A glutamate sits on a loop of the YCII-related domain-containing protein from Corynebacterium, just after a pair of glycines and just before an aspartate. It marks an acidic site on our target, which also takes in aromatic side chains from the helices and a proline-bearing loop. The binder is an antibody Fv. All the structures and binding outcomes here are computed predictions, and none has been measured.

The target sequence is: METYSVDYDWAWGTKRPGDPVTLRAHFTFSDAATARRAVASFFDALPERGGVHGSGGWSAHEVTGSATPTTRVIDFMAGGEDVADAIAYATEDAAAHFSRFDATVRWEQLPH

The starting design is: VH: QVQLVQSGAEVKKPGSSVKVSCKASGGNFRNSIGHWVRQAPGQGLEWMGIIYIIYGAAYYNQRFKGRVTITADESTSTAYMELSSLRSEDTAVYYCARRESLRYGPSYRPVWGQGTLVTVSS VL: DIVMTQTPLSLSVTPGQPASISCRSSQSLYSIFVPRGLHWYLQKPGQSPQLLIYEVSNRDSGVPDRFSGSGSGTDFTLKISRVEAEDVGVYYCMQFKDIPHTFGQGTKLEIK

Structure prediction before any mutation:
């Protein structure tokens, strides 16, 4: 699976260090049943508090309305002084999980 | 194990600048986050700024009104803090502190340098 | 800036007796990205500050279990169950939820 390389210019911005950022991942699977199992097991393994899934200074949620049966979209959010490290942890955790399902990924840095 | 050794004490005149160095041995300098903190005689601790060494991005306490500049040199594993337009109230011990980025070590657990006394007097 | 207020500013304690130091912030130190944004430091006489408790309640390596931290929101406490001579120094809380990081005024602990 293609790994995400941290983009510090995007993560910090020049004027508001630590403002929240969103990294969008587009995961593509061989079939819809694999996609459902992979995404369900990813969120099942994450700590949850008040309806928010996350760990290690980051949170994640699935984006509805943008998915197809074989493409699932997950937003990873982070903030604070460690925003870049939190994004790195989130993407490493996701890559480790979804590679077991033979997924491919496209990373999209959302504007902030 | 990371050790931080700072440059020696300095005596400066008002209006001049000082540049304090902080050399690291051990650890992964590139993937480190540096902080600078000062302590005036008999006073508490004042945070000055942060640097993400891998990118050279630094952010400062606005109390210093742009007088502080924090940089790093990967080739020598050394971070620097420069304070300009010195005043007598800038007399303090200046500390560097460093922790590894969350990717490579325990988060939020810094090591501190020994401190550098900067005395500003006419 | 978040103001950190410590009480008391000075303690004189008989060896073997407990000590308690309070730290109060002007804003909540909780955020979903930095949920435990407070450390405790000890500065022994003539030394650099030493990390004691990280992220509210976790003892740093080598810190005795007679030290404990607790709290949430705006109210945080450091406790020493039995004060020893080596505990002499100035104790600081520090918030790292927001930039700039800010310290409490310090609590000087002395032996009676």
């Amino acid at each position: 699976m293609e790994t995400y390389s941290v983009d510090y210019d995007w993560a910090w911005g020049t004027k508001r260090p630590g403002d929240p950022v969103t990294l969008r991942a587009h995961f593509t699977f061989s079939d819809a049943a694999t996609a459902r199992r992979a995404v369900a097991s990813f969120f099942d393994a994450l700590p949850e508090r008040g309806g928010v899934h996350g760990s290690g200074g980051w949170s994640a949620h699935e984006v509805t309305g943008s998915a197809t049966p074989t493409t699932r979209v997950i937003d990873f959010m982070a903030g604070g002084e460690d925003v870049a490290d939190a994004i790195a942890y989130a993407t490493e955790d996701a890559a480790a999980h979804f590679s077991r399902f033979d997924a491919t990924v496209r990373w999209e840095q959302l504007p902030h | 194990q990371v050790q931080l050794v700072q440059s020696g004490a300095e005596v400066k005149k008002p209006g001049s600048s000082v540049k304090v160095s902080c050399k690291a041995s051990g650890g992964n300098f590139r993937n480190s986050i540096g902080h600078w903190v000062r302590q005036a005689p008999g006073q508490g601790l004042e945070w000055m700024g942060i640097i993400y060494i891998i990118y050279g991005a630094a952010y400062y306490n606005q109390r210093f009104k742009g007088r502080v500049t924090i940089t790093a040199d990967e080739s020598t594993s050394t971070a620097y803090m420069e304070l300009s337009s010195l005043r007598s109230e800038d007399t303090a011990v200046y500390y560097c502190a460093r922790r590894e980025s969350l990717r490579y070590g325990p988060s939020y657990r810094p090591v501190w340098g020994q401190g550098t006394l900067v005395t500003v007097s006419s | 800036d978040i103001v950190m207020t410590q009480t008391p500013l000075s303690l004189s304690v008989t060896p073997g007796q407990p000590a308690s130091i309070s730290c109060r912030s002007s804003q909540s130190l909780y955020s979903i990205f930095v949920p435990r944004g407070l450390h405790w430091y000890l500065q022994k006489p003539g030394q650099s500050p030493q990390l004691l408790i990280y992220e509210v309640s976790n003892r740093d390596s080598g810190v005795p279990d007679r030290f404990s931290g607790s709290g949430s929101g705006t109210d945080f406490t450091l406790k020493i169950s039995r004060v020893e001579a080596e505990d002499v120094g100035v104790y600081y809380c520090m918030q790292f939820k927001d930039i700039p990081h800010t310290f409490g005024q310090g609590t000087k602990l002395e032996i009676k």

Numbering runs sequentially along each chain and follows no antibody scheme. Binder residues carry the label heavy or light, and unlabelled ones, such as that glutamate, Glu81, belong to the target. Each round mutates the best design so far, the template, and is compared with it.

We begin with heavy p.Ile54Phe + heavy p.Tyr59Ser + heavy p.Arg103Leu, which ranks about level with the starting design. In CDR-H2, heavy Phe54 settles against Tyr8, which the isoleucine only grazes, while heavy Ser59 keeps Pro17 but gives up the tyrosine's contact with Trp12. In CDR-H3, heavy Leu103 trades the arginine's salt bridge to Glu92 for packing on Asp85 and Tyr89, and its backbone hydrogen bond moves from Tyr89 to Asp85. Gains and losses may cancel, or each may be small. The template stays as it is.

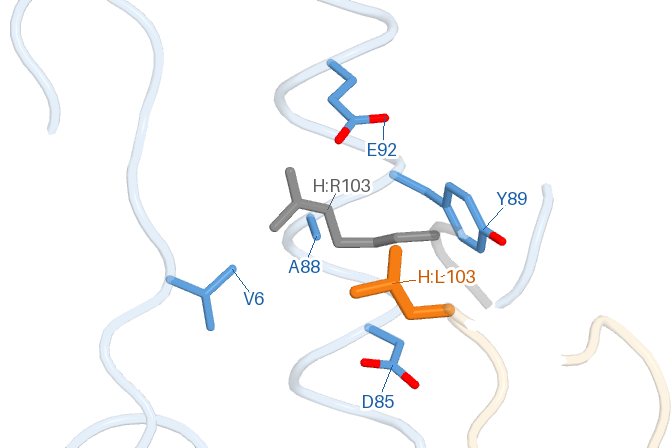
Heavy p.Arg103Leu beside Asp85, Tyr89 and Glu92, with the old side chain gray, the new one orange and target residues blue, as in all the close-ups. In every panel, a dashed line is a polar contact in that particular model; the description keeps to bonds found in a majority of the models.

Heavy p.Arg99Ala scores far below the template. This CDR-H3 arginine forms salt bridges with Glu81 and Asp82, its broad, positively charged guanidinium group being well suited to neighbouring carboxylates. With alanine there, the antibody cannot be placed on the target with confidence. That suggests the charge pairing anchors the complex, and the arginine stays.

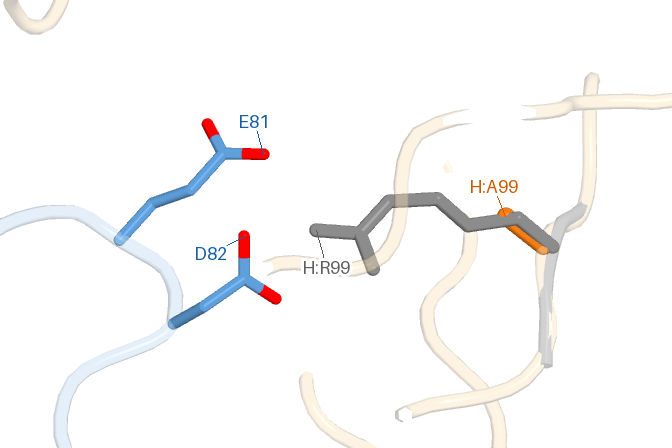
Heavy p.Arg99Ala near Glu81 and Asp82, with the variant laid onto the template's pose.

The next round, heavy p.Ile54Leu + heavy p.Tyr104Arg + light p.Phe96Leu, is predicted to be harmless but no help. Heavy Leu54 loses the faint touch on Tyr8 and finds no lasting partner. Heavy Arg104 makes a backbone hydrogen bond to Tyr89, which the tyrosine merely brushes, but its new charge forms no salt bridge. Light Leu96 skims Glu81 just as the phenylalanine does. These look like changes to marginal contacts, and none is carried forward.

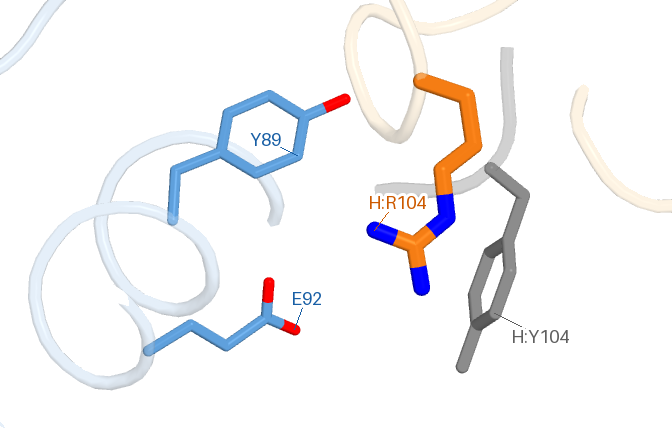
Heavy p.Tyr104Arg, shown with Tyr89 and Glu92.

With heavy p.Arg99Ala + heavy p.Leu102Tyr + light p.Phe33Ser, the modelled interaction gets much weaker. In the template, heavy Leu102 rests on Asp82 and Asp85, and light Phe33 of CDR-L1 covers Pro20, Met77, Ala78 and Gly79. The variant has no reliable pose, so there are no new contacts to read. Removing heavy Arg99 is enough to do that alone, which leaves us unable to judge the other two mutations. All three are dropped.

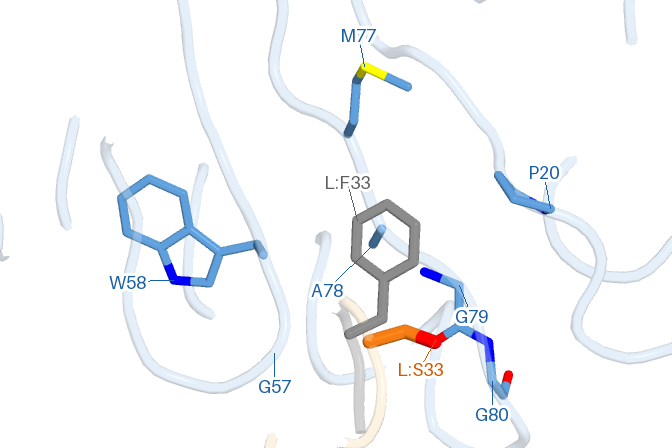
Light p.Phe33Ser near Pro20, Met77, Ala78 and Gly79, with the variant superimposed on the template's pose.

Heavy p.Tyr55Met + light p.Asp98His + light p.Ile99Leu ranks better and becomes the template. Where heavy Tyr55 lies against Tyr8 and Trp12, the flexible methionine lies against Tyr8 and the helical residues Ala84 and Asp85. In CDR-L3, light Asp98 has no steady partner, whereas the histidine just reaches Arg16 and Asp19. Light Leu99 keeps the isoleucine's contact with Pro17 and adds Glu81. Elsewhere, heavy Ala57 meets Tyr8 and heavy Arg103 gains a salt bridge to Asp93. Closer packing and the removal of a negative charge facing an acidic target could both contribute, but the credit belongs to the set.

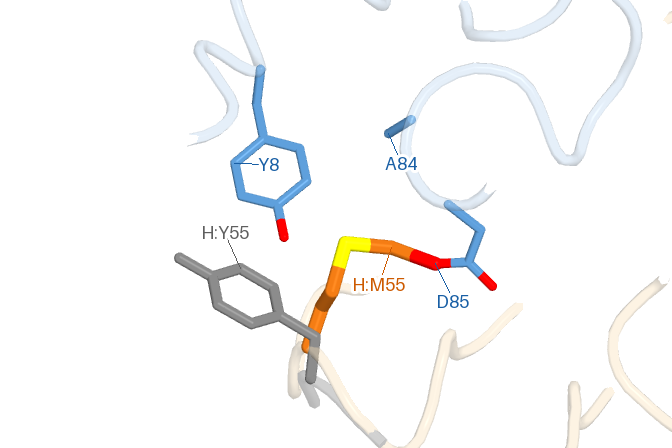
Heavy p.Tyr55Met among Tyr8, Ala84 and Asp85, with the old binder laid onto the new pose.

Heavy p.Tyr52Phe scores about the same as this new template. Removing the hydroxyl costs a hydrogen bond to the backbone of Glu81, but the ring still sits against Trp12 and Glu81 and now meets Asp82 and Asp85 too. The hydrogen bond seems dispensable here, perhaps because the extra packing compensates. The template keeps its tyrosine.

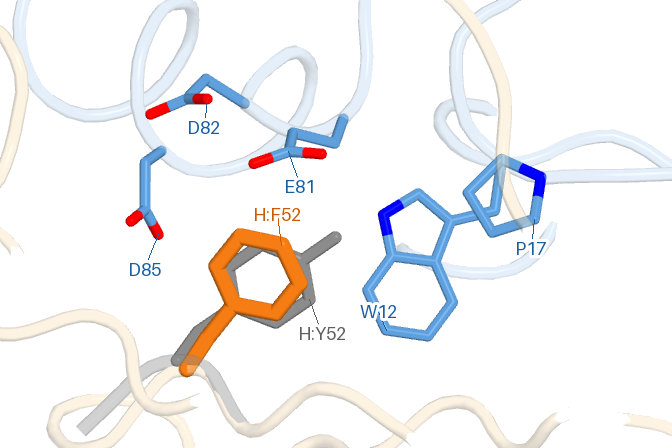
Heavy p.Tyr52Phe, with Trp12, Glu81, Asp82 and Asp85 around it.

Light p.Phe96His is predicted to be harmful. Either ring makes only glancing contact with Glu81, so the local contacts do not explain the result. The pose shifts, however: heavy Ala57 leaves Tyr8, heavy Arg103 loses Asp93, and light Leu99 comes off Glu81. In exchange, heavy Arg103 gains a backbone hydrogen bond to Tyr89 and light Ile32 reaches Val52. Since leucine is tolerated here in an earlier combination, a nonpolar side chain may help support the binding loops. The mutation is discarded.

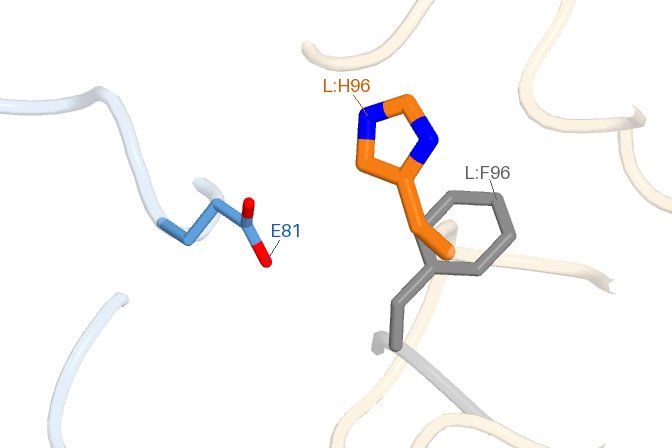
Light p.Phe96His next to Glu81.

After light p.Phe33Leu, the design ranks worse. The phenylalanine spreads across Pro20, Met77, Ala78 and Gly79, while the leucine holds on to Ala78 and picks up Trp58. A flat ring probably covers this patch of strand and loop better than a smaller, branched side chain, even though both are hydrophobic. Light Phe33 remains.

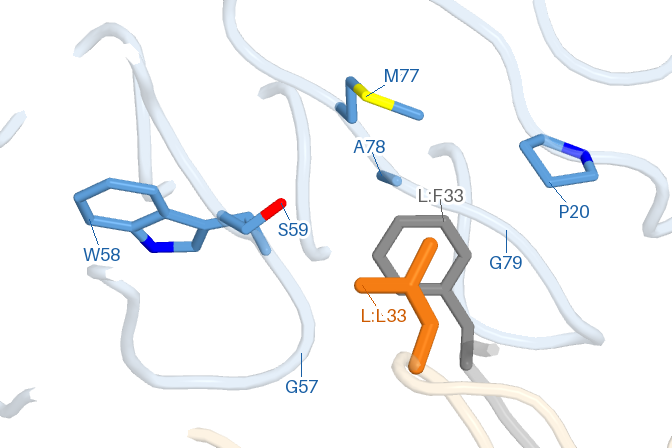
Light p.Phe33Leu, drawn with Pro20, Trp58, Met77, Ala78 and Gly79.

Light p.His98Tyr leaves the modelled interaction essentially unchanged. The longer tyrosine lies along Arg16, Gly18 and Asp19 and hydrogen bonds to Asp19, where the histidine hardly reaches the loop. The added contact brings no evident benefit, possibly because these polar groups are about as well satisfied by water. The histidine is retained.

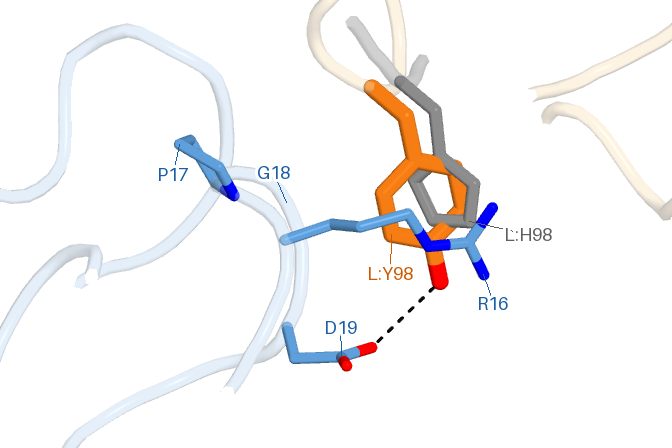
Light p.His98Tyr alongside the target loop from Arg16 to Asp19.

Light p.His101Asp scores far above the template and replaces it. The local chemistry does not explain this: the histidine hydrogen bonds to Glu81, and the aspartate instead puts a negative charge close to that carboxylate, which should be unfavorable. Around it, though, the interface rearranges. Heavy Ile50 and heavy Tyr52 stop packing against Glu81, and light Lys97 forms a backbone-to-backbone hydrogen bond with it. Heavy Tyr52 now leans on Asp82, and heavy Ser101 gains a hydrogen bond to Tyr89. The benefit may come from this reseating of the acidic loop, although that is only an inference.

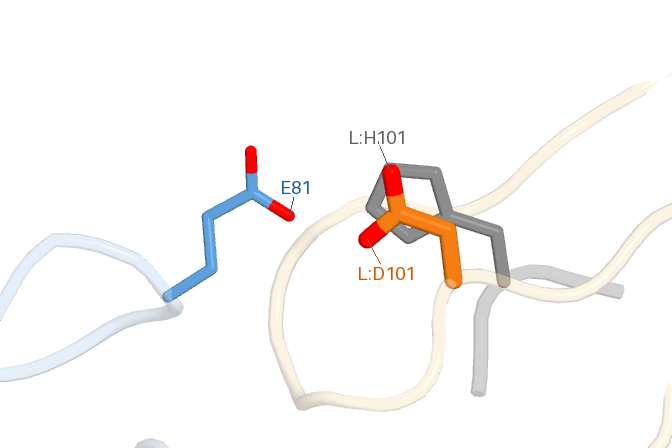
Light p.His101Asp and the target's Glu81.

On this template, heavy p.Arg99Leu ranks far worse. The salt bridges to Glu81 and Asp82 are no longer possible, and no trustworthy pose emerges. Leucine supplies much of the bulk that alanine lacks, so simply filling the space appears insufficient. The mutation is not kept.

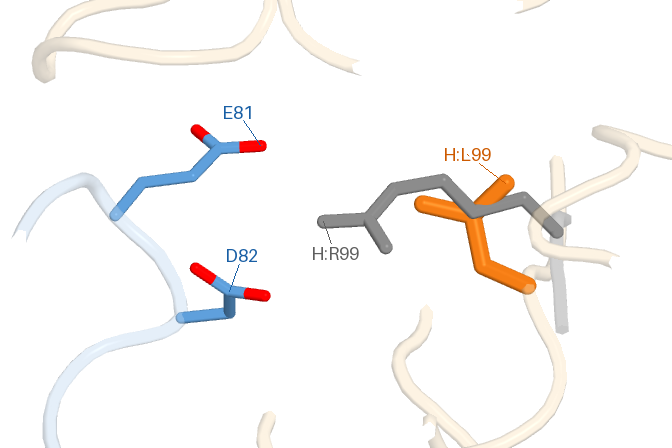
Heavy p.Arg99Leu, shown with Glu81 and Asp82.

The modelled interaction gets weaker with light p.Lys97Arg. The lysine engages Glu81 through its backbone, whereas the arginine instead forms a salt bridge with Asp19, and neighbouring light His98 loses its packing on Gly18. The new bridge may draw CDR-L3 away from a more useful main-chain contact. Even a swap that conserves charge can change a loop's partners, and this one is set aside.

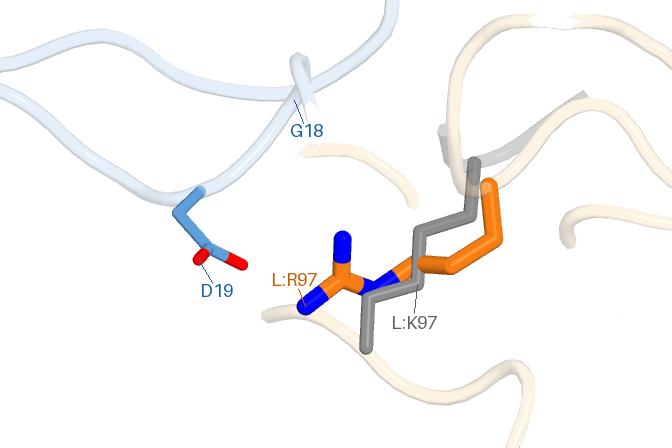
Light p.Lys97Arg near Gly18 and Asp19.

Heavy p.Arg99Ile is predicted to be very harmful. Again the pairing with Glu81 and Asp82 is removed and the complex has no confident arrangement. Alanine, leucine and isoleucine differ in size and shape yet fare alike, which points to the arginine's charge and reach as the likely requirement. The template is unchanged.

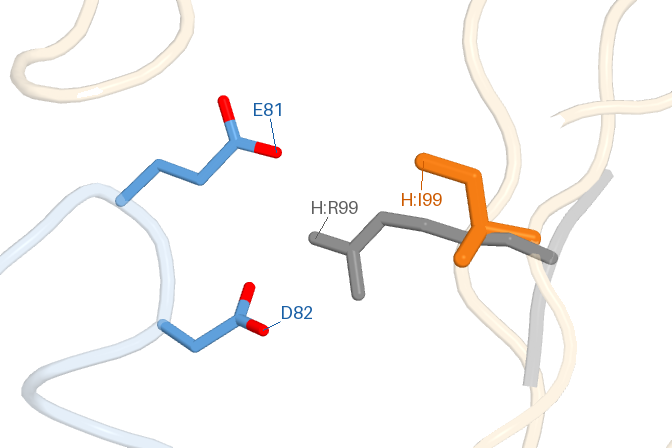
Heavy p.Arg99Ile beside Glu81 and Asp82, with the variant overlaid on the template's pose.

The round with heavy p.Ser101Lys scores far below the template. The small serine hydrogen bonds to Asp85 and Tyr89, while the lysine lies against Asp85 and forms a salt bridge with it. That looks complementary, but heavy Tyr52 leaves Asp82, heavy Met55 leaves Ala88, and the backbone bond between light Lys97 and Glu81 breaks. Heavy Ile50 returns to Glu81 and heavy Tyr52 meets Tyr8. The long side chain probably needs more room than this spot offers, partly undoing the arrangement that comes with light Asp101. The serine stays.

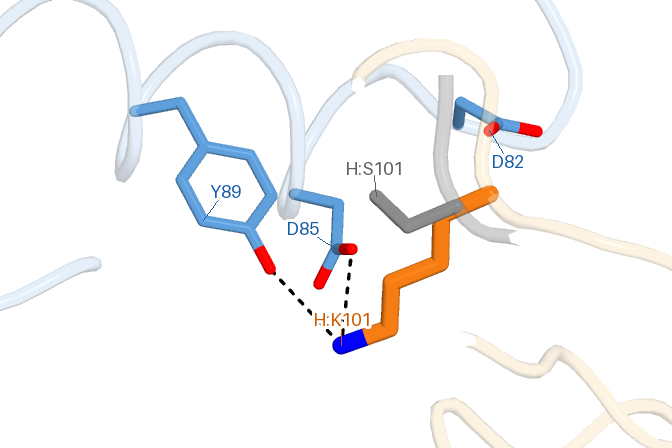
Heavy p.Ser101Lys among Asp82, Asp85 and Tyr89.

Light p.Phe33Leu, now made in the template carrying light Asp101, ranks far worse. The leucine keeps Pro20, Met77 and Ala78 but lacks the ring's contacts with Trp58 and Gly79. The losses extend further, to the bond from heavy Ser101 to Tyr89, the backbone bond from light Lys97 to Glu81, and the packing of light His98 on Gly18. Leucine misses Gly79 in both backgrounds, so the ring may help steady the glycine stretch leading into Glu81. The phenylalanine is kept.

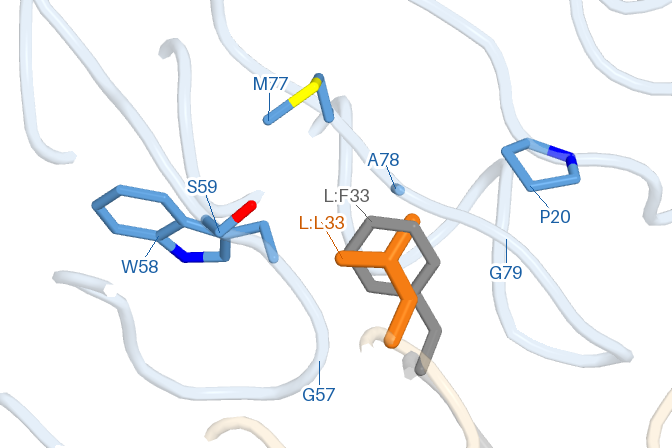
Light p.Phe33Leu, with Pro20, Trp58 and the stretch from Met77 to Gly79.

Light p.Lys97Leu is predicted to be helpful and enters the template. The backbone hydrogen bond to Glu81 survives, and the visible changes lie elsewhere. Light His98 gains a hydrogen bond to the backbone of Pro17 and exchanges its hydrogen bond to Asp19 for packing, while heavy Ser101 lets go of Tyr89. The leucine side chain shows no target contact of its own, so its effect is presumably indirect. Unlike arginine, it has no charge to draw it toward Asp19, and it may favor a better seated CDR-L3 than lysine does.

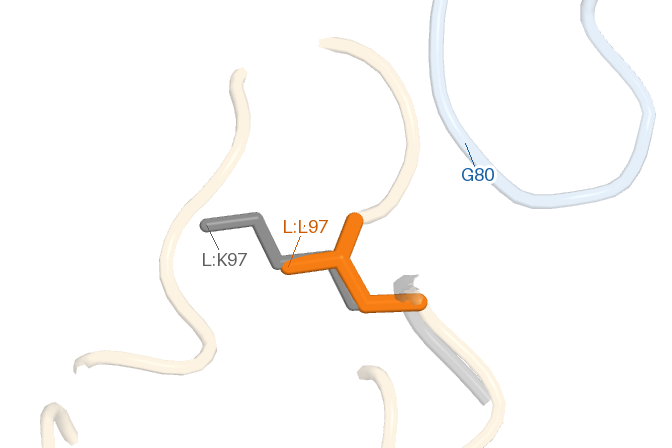
Light p.Lys97Leu beside Gly80.

That design is the best of the run and ranks far better than the start, with a confidently predicted interface. It carries heavy p.Tyr55Met + light p.Lys97Leu + light p.Asp98His + light p.Ile99Leu + light p.His101Asp.

Its sequence is: VH: QVQLVQSGAEVKKPGSSVKVSCKASGGNFRNSIGHWVRQAPGQGLEWMGIIYIIMGAAYYNQRFKGRVTITADESTSTAYMELSSLRSEDTAVYYCARRESLRYGPSYRPVWGQGTLVTVSS VL: DIVMTQTPLSLSVTPGQPASISCRSSQSLYSIFVPRGLHWYLQKPGQSPQLLIYEVSNRDSGVPDRFSGSGSGTDFTLKISRVEAEDVGVYYCMQFLHLPDTFGQGTKLEIK

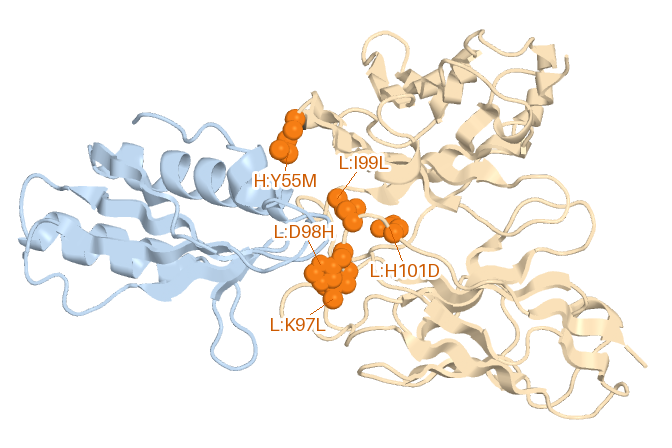
The whole final complex, with the target pale blue, the binder pale orange and the side chains that differ from the start as orange spheres.

The predictions favor, above all, an arginine at heavy 99 to pair with Glu81 and Asp82. They also favor an aromatic ring at light 33 over Pro20 and Met77 to Gly79, and a small polar residue at heavy 101, where serine hydrogen bonds to Asp85. Heavy 52 accepts either tyrosine or phenylalanine in the background tested. Methionine at heavy 55, between Tyr8 and the Ala84 to Ala88 stretch of helix, is favored as part of a set with histidine at light 98 and leucine at light 99, which line the Arg16 to Asp19 loop. At light 97, leucine does best, with its backbone bonded to Glu81. Aspartate at light 101 is strongly preferred to histidine, apparently for an indirect reason, so it is no general argument for placing acids together.

The changes to avoid, by these predictions, are an aliphatic residue at heavy 99, leucine in place of the ring at light 33, histidine at light 96, and basic residues chosen simply because the site is acidic. Lysine at heavy 101 and arginine at light 97 each make a new salt bridge and still rank worse. The modelled interface rewards charge pairing where it also preserves the packing and backbone contacts around Glu81.